Scientist: The surface to be covered is a patch of strands and loops, with a little helix, on a DUF971 domain-containing protein from Luteibacter anthropi.

The target sequence is: MSRPRPLDITLHQASRVLEVVFDNGERFRLPYEYLRVNSPSAEVQGHGPGQKVLVSGKRHVGISAVEPTGHYGVLLRFDDGHASGIFGWDTLHDLGRAYESAWPAYLAQLEEKGLSRE

The starting minibinder, 82 residues long, is: DENSKTYVSFEFDPELFGEENIDALDKEFKFIFKLKEAEKKNPSFRVKVDFKELVKKLEEKAKKNPKFKKIYEKAKKELEKQ

Here is the predicted structure of the unmutated complex.
């Protein structure tokens, strides 16, 4: 089954938001922090089920480079040195659809653990 | 595939940068230079950035404040390579 593909990706550097428009009409505005703490890299996701790392302190993280990866995604280089996350189009779509529930859940996890976004 | 092009836009305004964040402005221009290089390597990837207009805005800042001159000269060199 064909997944939506992005038509436009806009990096809003002042507000630190990645805006993506998919070919099915969906539009998401995803904070760089959200992308950083949900990066598909092993550093964040771990090396097995249930090993995802709760990343904190990324409120002001920026994106310093975008590199296309074949025809299926982009590598996002974050200015905190994280550059191992390849954001495939399916990953961006999943993150976009999950944002409204995953973002508050992430913030609640930080509060529960006494961790700061700063 | 001509039907699968993805356009990437880069939104920032040099006028929002002052002396206190001049290093951040330099990083933003370095990002644009890297983005333009990535465009050359991938035909499915298009960058929608008016680099000439951004350099023009940087020139105006450098006329008013010499601390922006180095960044302007670097950006001007990169524009001339295009």
């Amino acid at each position: 089954m064909s997944r939506p593909r992005p038509l436009d990706i806009t990096l809003h550097q002042a507000s630190r938001v990645l805006e993506v428009v998919f070919d099915n009409g969906e539009r998401f505005r995803l904070p760089y922090e959200y992308l950083r703490v949900n990066s598909p890299s092993a550093e964040v996701q771990g090396h097995g089920p249930g090993q995802k790392v709760l990343v904190s302190g990324k409120r002001h993280v920026g994106i310093s480079a975008v590199e296309p990866t074949g025809h299926y995604g982009v590598l996002l280089r974050f200015d905190d040195g994280h550059a191992s996350g390849i954001f495939g189009w399916d990953t961006l779509h999943d993150l976009g659809r999950a944002y409204e529930s995953a973002w508050p859940a992430y913030l609640a996890q930080l509060e529960e653990k006494g961790l700061s976004r700063e | 595939d001509e039907n699968s092009k993805t356009y990437v836009s880069f939104e920032f305004d040099p006028e929002l940068f002052g002396e206190e964040n001049i290093d951040a402005l330099d990083k933003e221009f370095k990002f644009i230079f890297k983005l333009k290089e990535a465009e050359k390597k991938n035909p499915s990837f298009r960058v929608k950035v008016d680099f000439k207009e951004l350099v023009k805005k940087l020139e105006e800042k450098a006329k008013k404040n010499p601390k922006f001159k180095k960044i302007y000269e670097k950006a001007k060199k990169e524009l001339e390579k295009q």

Colleague: All structures here are modelled, and the effects on binding are predicted from those models, not measured. The starting design has no reliable pose on the target.

Scientist: What does the replacement F45L, in the binder's second strand, do?

Colleague: It ranks worse, so Phe45 stays. Neither version settles into a dependable pose, so contacts cannot explain the difference.

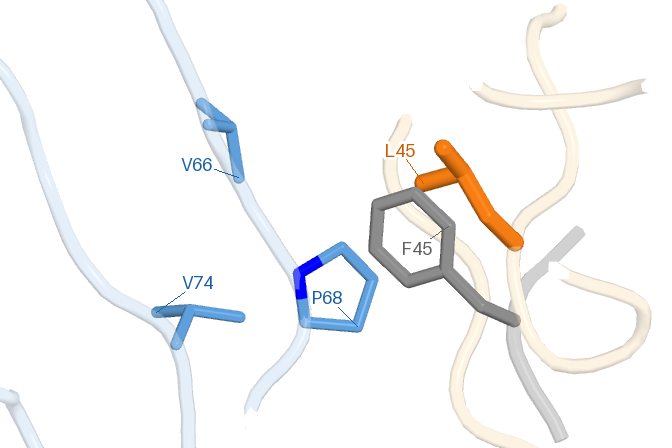
F45L beside target Val66, Pro68 and Val74, with the old side chain gray, the new one orange and target residues blue. In every panel, a dashed line is a polar contact in that particular model; the discussion ignores those that don't recur across predictions.

Scientist: And E28Q, in the binder's first helix?

Colleague: That is a predicted gain, and it becomes the current lead. A credible pose now appears, with binder Gln28 hydrogen-bonding to target Gln13. An amide can both donate and accept hydrogen bonds, which may suit that partner better than glutamate does.

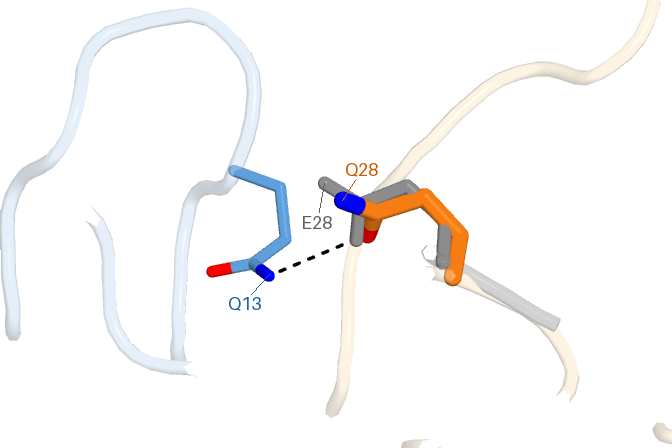
E28Q with target Gln13.

Scientist: How does E11H, in the first strand, compare with that lead?

Colleague: It ranks far worse. Binder Glu11 pairs its backbone with target Leu11 and Gln13, rests against Thr10 and hydrogen-bonds to His12. With histidine the pose becomes uncertain, perhaps because the ring is a poor substitute for an acid beside His12.

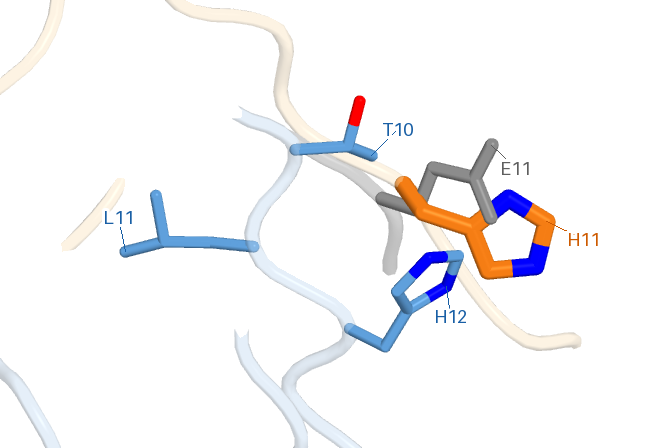
E11H with target Thr10, Leu11 and His12.

Scientist: What about F45N?

Colleague: A large predicted loss. In the current lead, binder Phe45 lies against target Pro68, while the asparagine version has no reliable pose. A small polar amide probably cannot replace an aromatic face against proline's nonpolar ring.

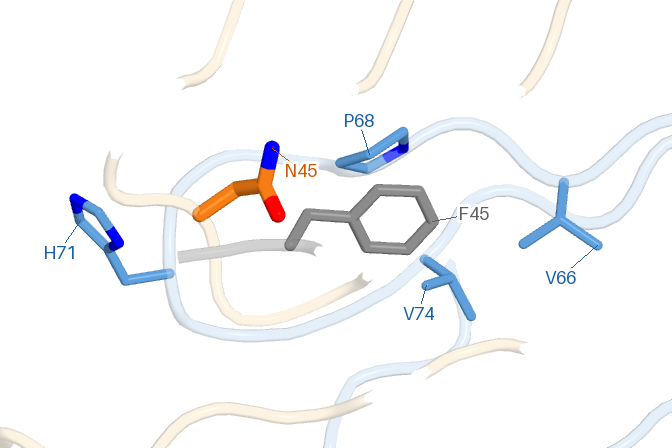
F45N with target Val66, Pro68, His71 and Val74.

Scientist: And F45E at the same position?

Colleague: It also ranks far worse. The contact with target Pro68 gives way to an uncertain pose, and burying a charge there would be costly. Since leucine lost too, the position seems to favor a large aromatic group over merely a greasy one.

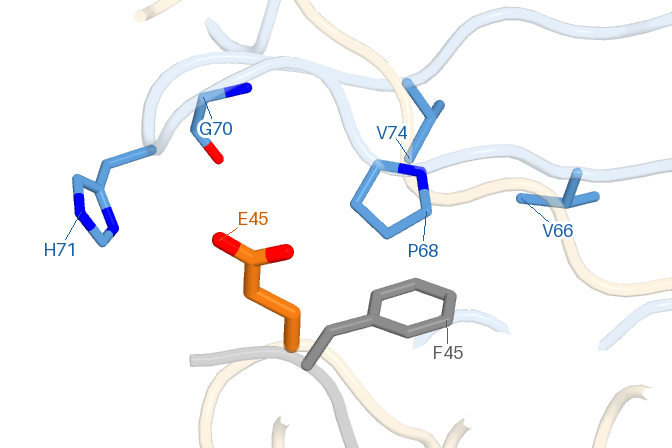
F45E laid onto the earlier design's pose, with target Val66, Pro68, Gly70, His71 and Val74.

Scientist: What happens with E11K?

Colleague: The predicted loss is large. Lysine reverses the charge and cannot accept a hydrogen bond from target His12 as glutamate can. That may be why the model no longer places the binder with confidence.

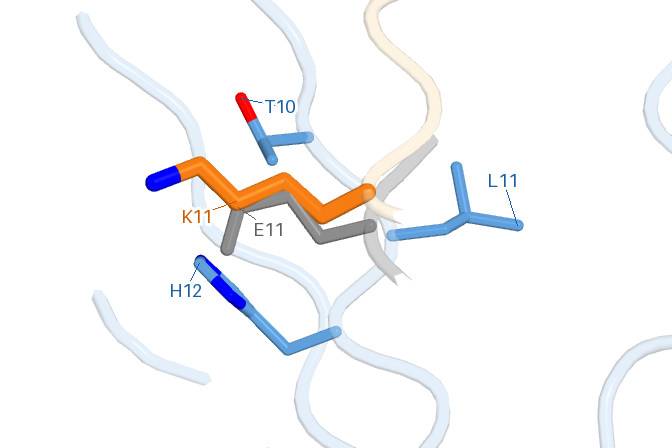
E11K with target Thr10, Leu11 and His12.

Scientist: And the smaller side chain of E11S?

Colleague: It ranks worse, though less severely, and again the pose is unresolved. Serine may be too short to reach target His12. All three substitutes remove the acid, so Glu11 stays.

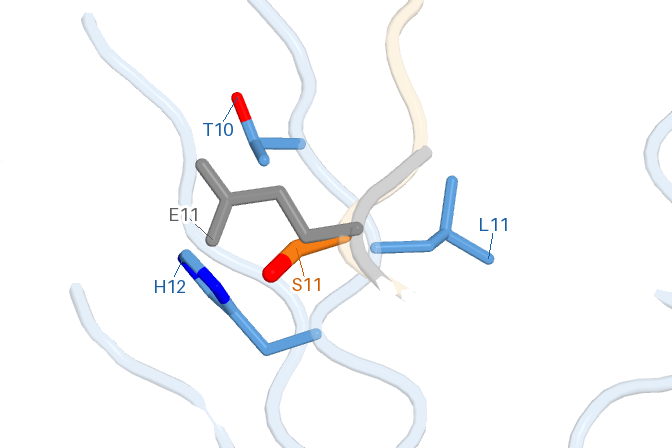
E11S with target Thr10, Leu11 and His12.

Scientist: What does F12L do, in the loop after that strand?

Colleague: It ranks better and is carried forward. Either side chain only grazes target Gln13. Elsewhere, binder Asp13 gains contact with target Ala14, while binder Phe10 and Phe31 leave Gln13 and Asn42 loses its hydrogen bond to target Gly70. That mixed exchange does not clearly explain the gain.

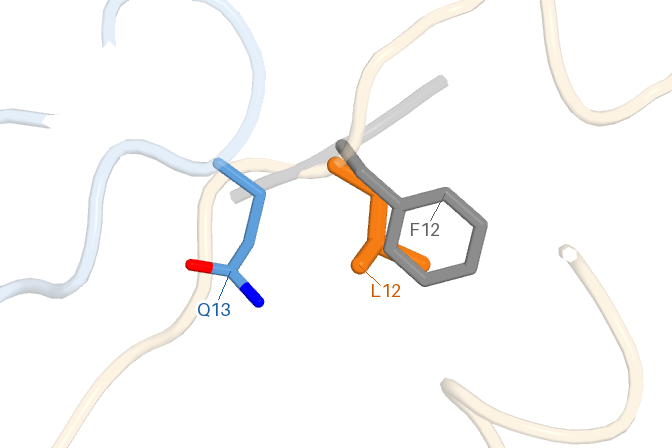
F12L with target Gln13.

Scientist: This round combines Y7K, E11S and D13S. How does it fare?

Colleague: Far worse in the ranking, and the pose shifts. Binder Tyr7 had paired its backbone with target Leu7 and Ile9, whereas Lys7 just brushes Leu7. Binder Ser11 pairs with target Ile9 and Leu11 instead of Leu11 and Gln13, and Ser13 meets His12 instead of Ala14. Binder Thr6 also loses target Pro6 and Ile9. The strand appears to slip out of register, though no single replacement can be blamed.

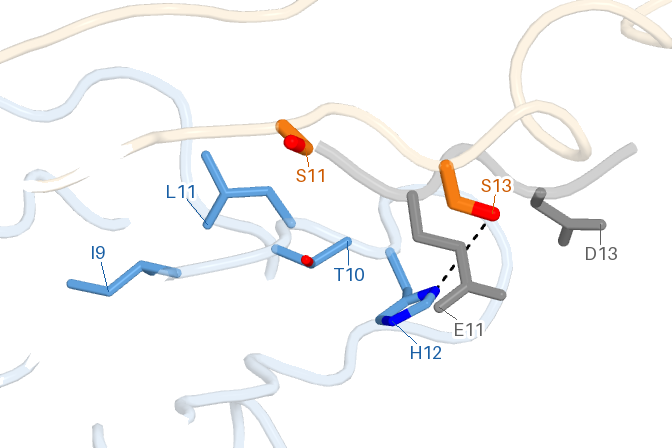
E11S and D13S with target Ile9, Thr10, Leu11 and His12, the old binder laid onto the new pose.

Scientist: What about Y7R alone?

Colleague: It brings a large predicted loss, with no trustworthy pose. Tyr7's bonds to target Leu7 and Ile9 use its backbone, which arginine also has, so the cause is unclear. Tyrosine's preference for strands may help hold the pairing.

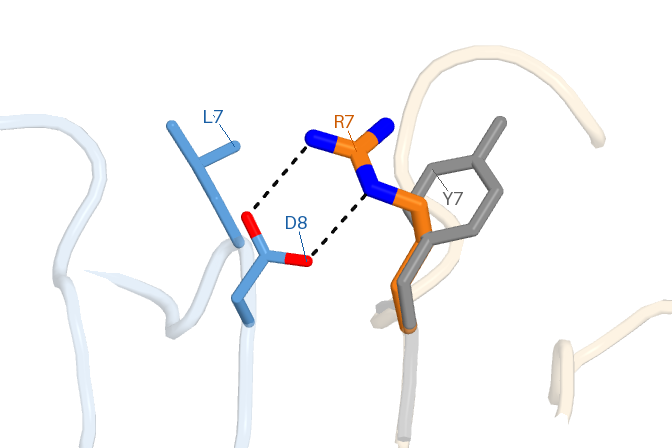
Y7R with target Leu7 and Asp8.

Scientist: And A38L, in the first helix?

Colleague: That ranks far worse. Binder Ala38 lightly touches target Pro68; leucine reaches Val66 and Glu67 as well, but fits snugly against none of them. Binder Phe31 loses target Leu11, although Phe10 and Glu11 pick up contacts. The added bulk may disturb how the helix sits.

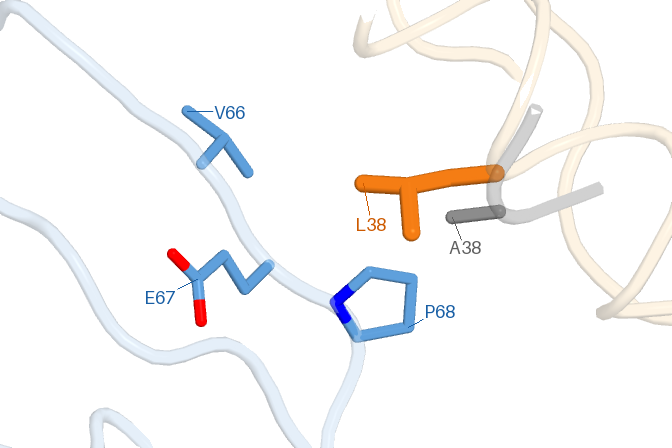
A38L with target Val66, Glu67 and Pro68.

Scientist: What comes of A24E, in the same helix?

Colleague: A predicted gain, making it the current lead. Neither residue keeps contact with the target, so any effect is probably indirect. Binder Leu12 now settles against target Gln13 and Leu35 against Val66, while Ser9 loses Thr10.

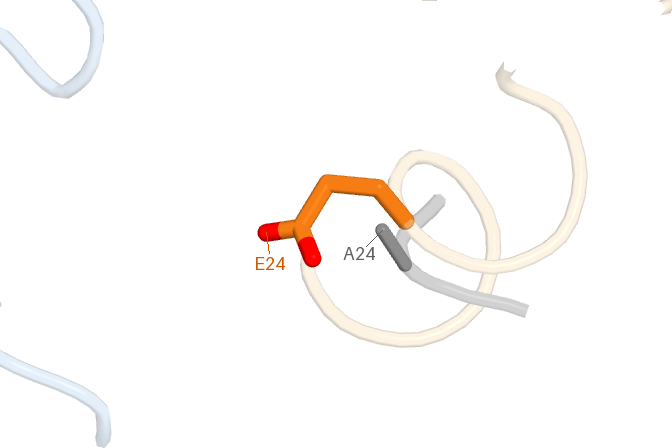
A24E, with no target residue close enough to draw.

Scientist: How do V8I, F10I and D13E do together?

Colleague: They rank better, and all three are kept. Binder Ile8 skims target Val66 and Val74 as well as Ile9 and Leu11, and Ile10 rests on Leu11 as phenylalanine did. Binder Asp13 only lay against target Ala14. The longer Glu13 also meets His12 and hydrogen-bonds to the backbone of Gln13, Ala14 and Ser15, and to Ser15's side chain.

A carboxylate suits a loop offering such donors, but the credit cannot be divided among the replacements. Binder Glu11 also loses its hydrogen bond to target His12, so that bond seems dispensable here.

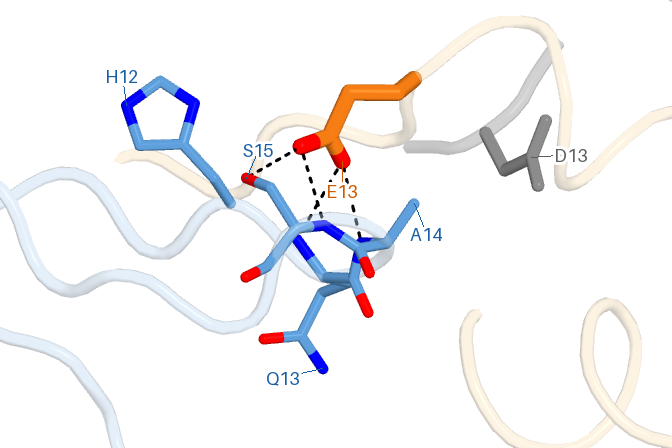
D13E with target His12, Gln13, Ala14 and Ser15.

Scientist: What about S9R, I10L and L12F in one round?

Colleague: The set ranks far worse. Binder Arg9 keeps serine's backbone pairing and adds a salt bridge to target Asp8, while Leu10 and Phe12 retain their predecessors' partners. But binder Lys48 loses its own bridge to Asp8, Thr6 leaves target Trp89, and Ser44 leaves His71. The new bridge may simply displace the old one, though the individual effects are unknown.

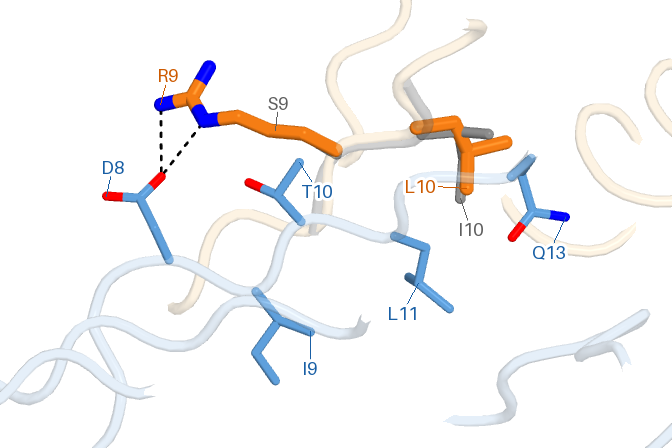
S9R and I10L with target Asp8, Ile9, Thr10, Leu11 and Gln13.

Scientist: And S9P by itself?

Colleague: A large loss is predicted. Binder Ser9 forms backbone hydrogen bonds with target Ile9 and Leu11. Proline has no amide hydrogen to donate, and the bond to Ile9 disappears. Binder Thr6 also lets go of target Pro6, suggesting that the disruption spreads along the strand.

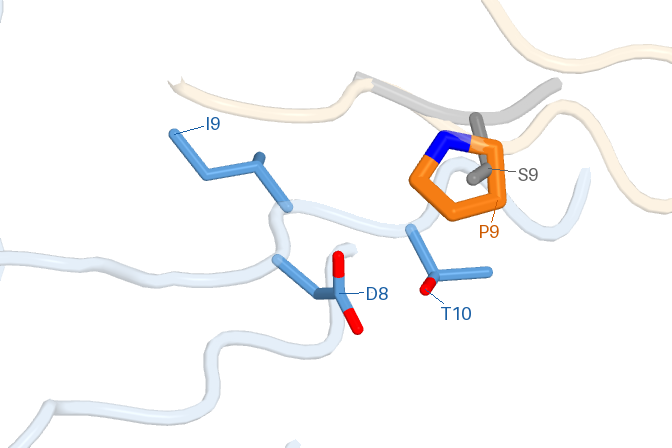
S9P with target Asp8, Ile9 and Thr10.

Scientist: What does K48R do in the second strand?

Colleague: It ranks about the same, so Lys48 stays. Both residues form a salt bridge with target Asp8, and either positive group seems adequate.

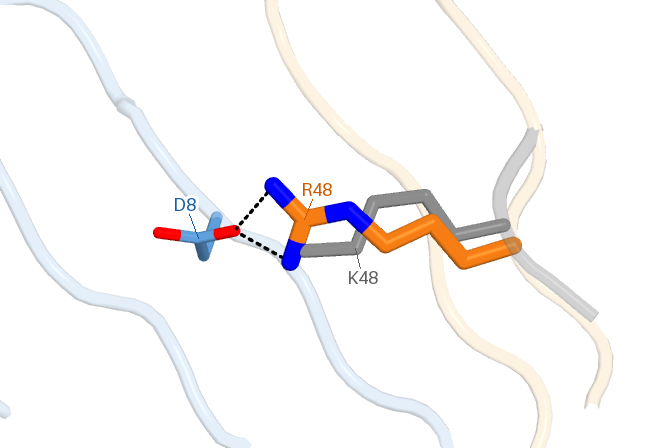
K48R with target Asp8.

Scientist: How about I10V, L16I and N42S together?

Colleague: They give a predicted loss. Binder Val10 only brushes target Leu11, where isoleucine sat firmly. Binder Ile16 loses leucine's contacts with target Gln13 and Ala14, while Ser42 keeps asparagine's contact with Pro68. Binder Glu13 also loses its bonds to the backbone of target Gln13 and Ala14. A looser fit around that loop is plausible, but no replacement is isolated.

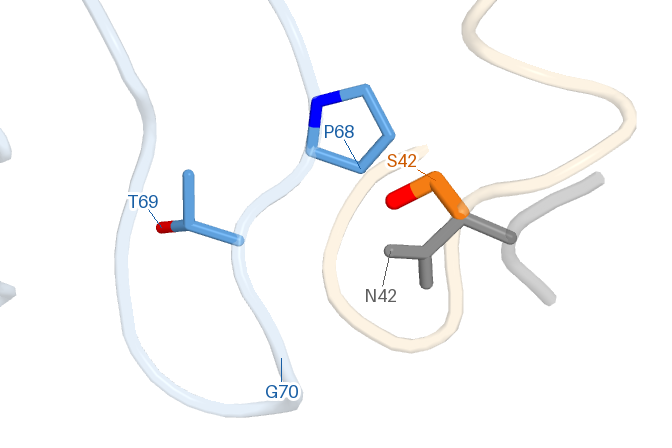
N42S with target Pro68, Thr69 and Gly70.

Scientist: And K61E, in the second helix?

Colleague: The ranking is essentially unchanged, and it is not kept. Neither residue has a lasting target contact, which fits a tolerated charge reversal. Binder Ile10 gains contact with target Gln13 without evident benefit.

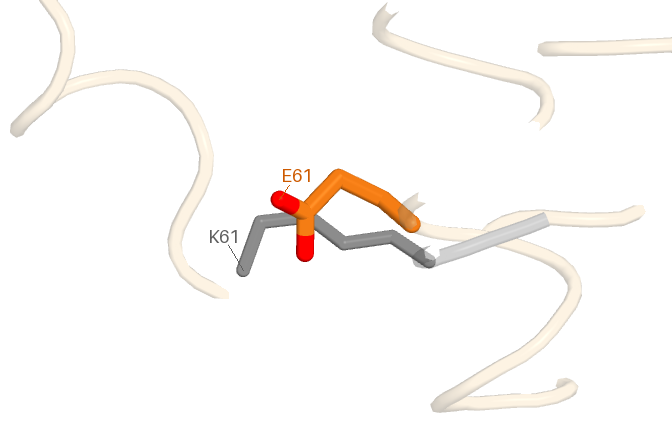
K61E, with no target residue close enough to draw.

Scientist: Which design comes out best overall?

Colleague: The one carrying V8I, F10I, F12L, D13E, A24E and E28Q. It ranks far better than the start and has a confidently predicted interface.

Its sequence is: DENSKTYISIELEPELFGEENIDELDKQFKFIFKLKEAEKKNPSFRVKVDFKELVKKLEEKAKKNPKFKKIYEKAKKELEKQ

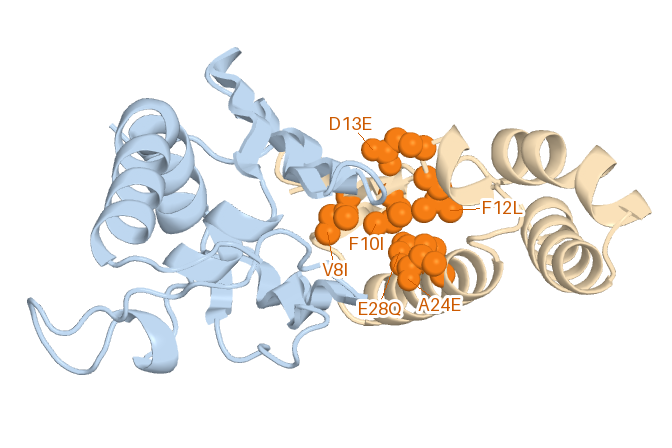
The final complex, with the target pale blue, the binder pale orange and side chains that differ from the start as orange spheres.

Scientist: So what does this target want from a binder?

Colleague: The predictions favor a strand that pairs in register with target Leu7, Ile9, Leu11 and Gln13, through binder Tyr7, Ser9 and Glu11. Alongside it, binder Thr6 meets target Pro6 and Trp89, and Ile10 covers Leu11. At the target's loop from Gln13 to Ser15, they favor hydrogen-bonding side chains, an amide at binder position 28 and probably an acid at 13, with Leu12 and Leu16 packed nearby.

The nonpolar patch suits an aromatic Phe45 against target Pro68, Val74 and Trp89, with binder Phe31 and Leu35 over Val66. Target Asp8 accepts either lysine or arginine at binder position 48. On the binder, the predictions argue against proline in the pairing strand, positive charge at 7, giving up the acid at 11, bulk at 38, and smaller or polar side chains at 45.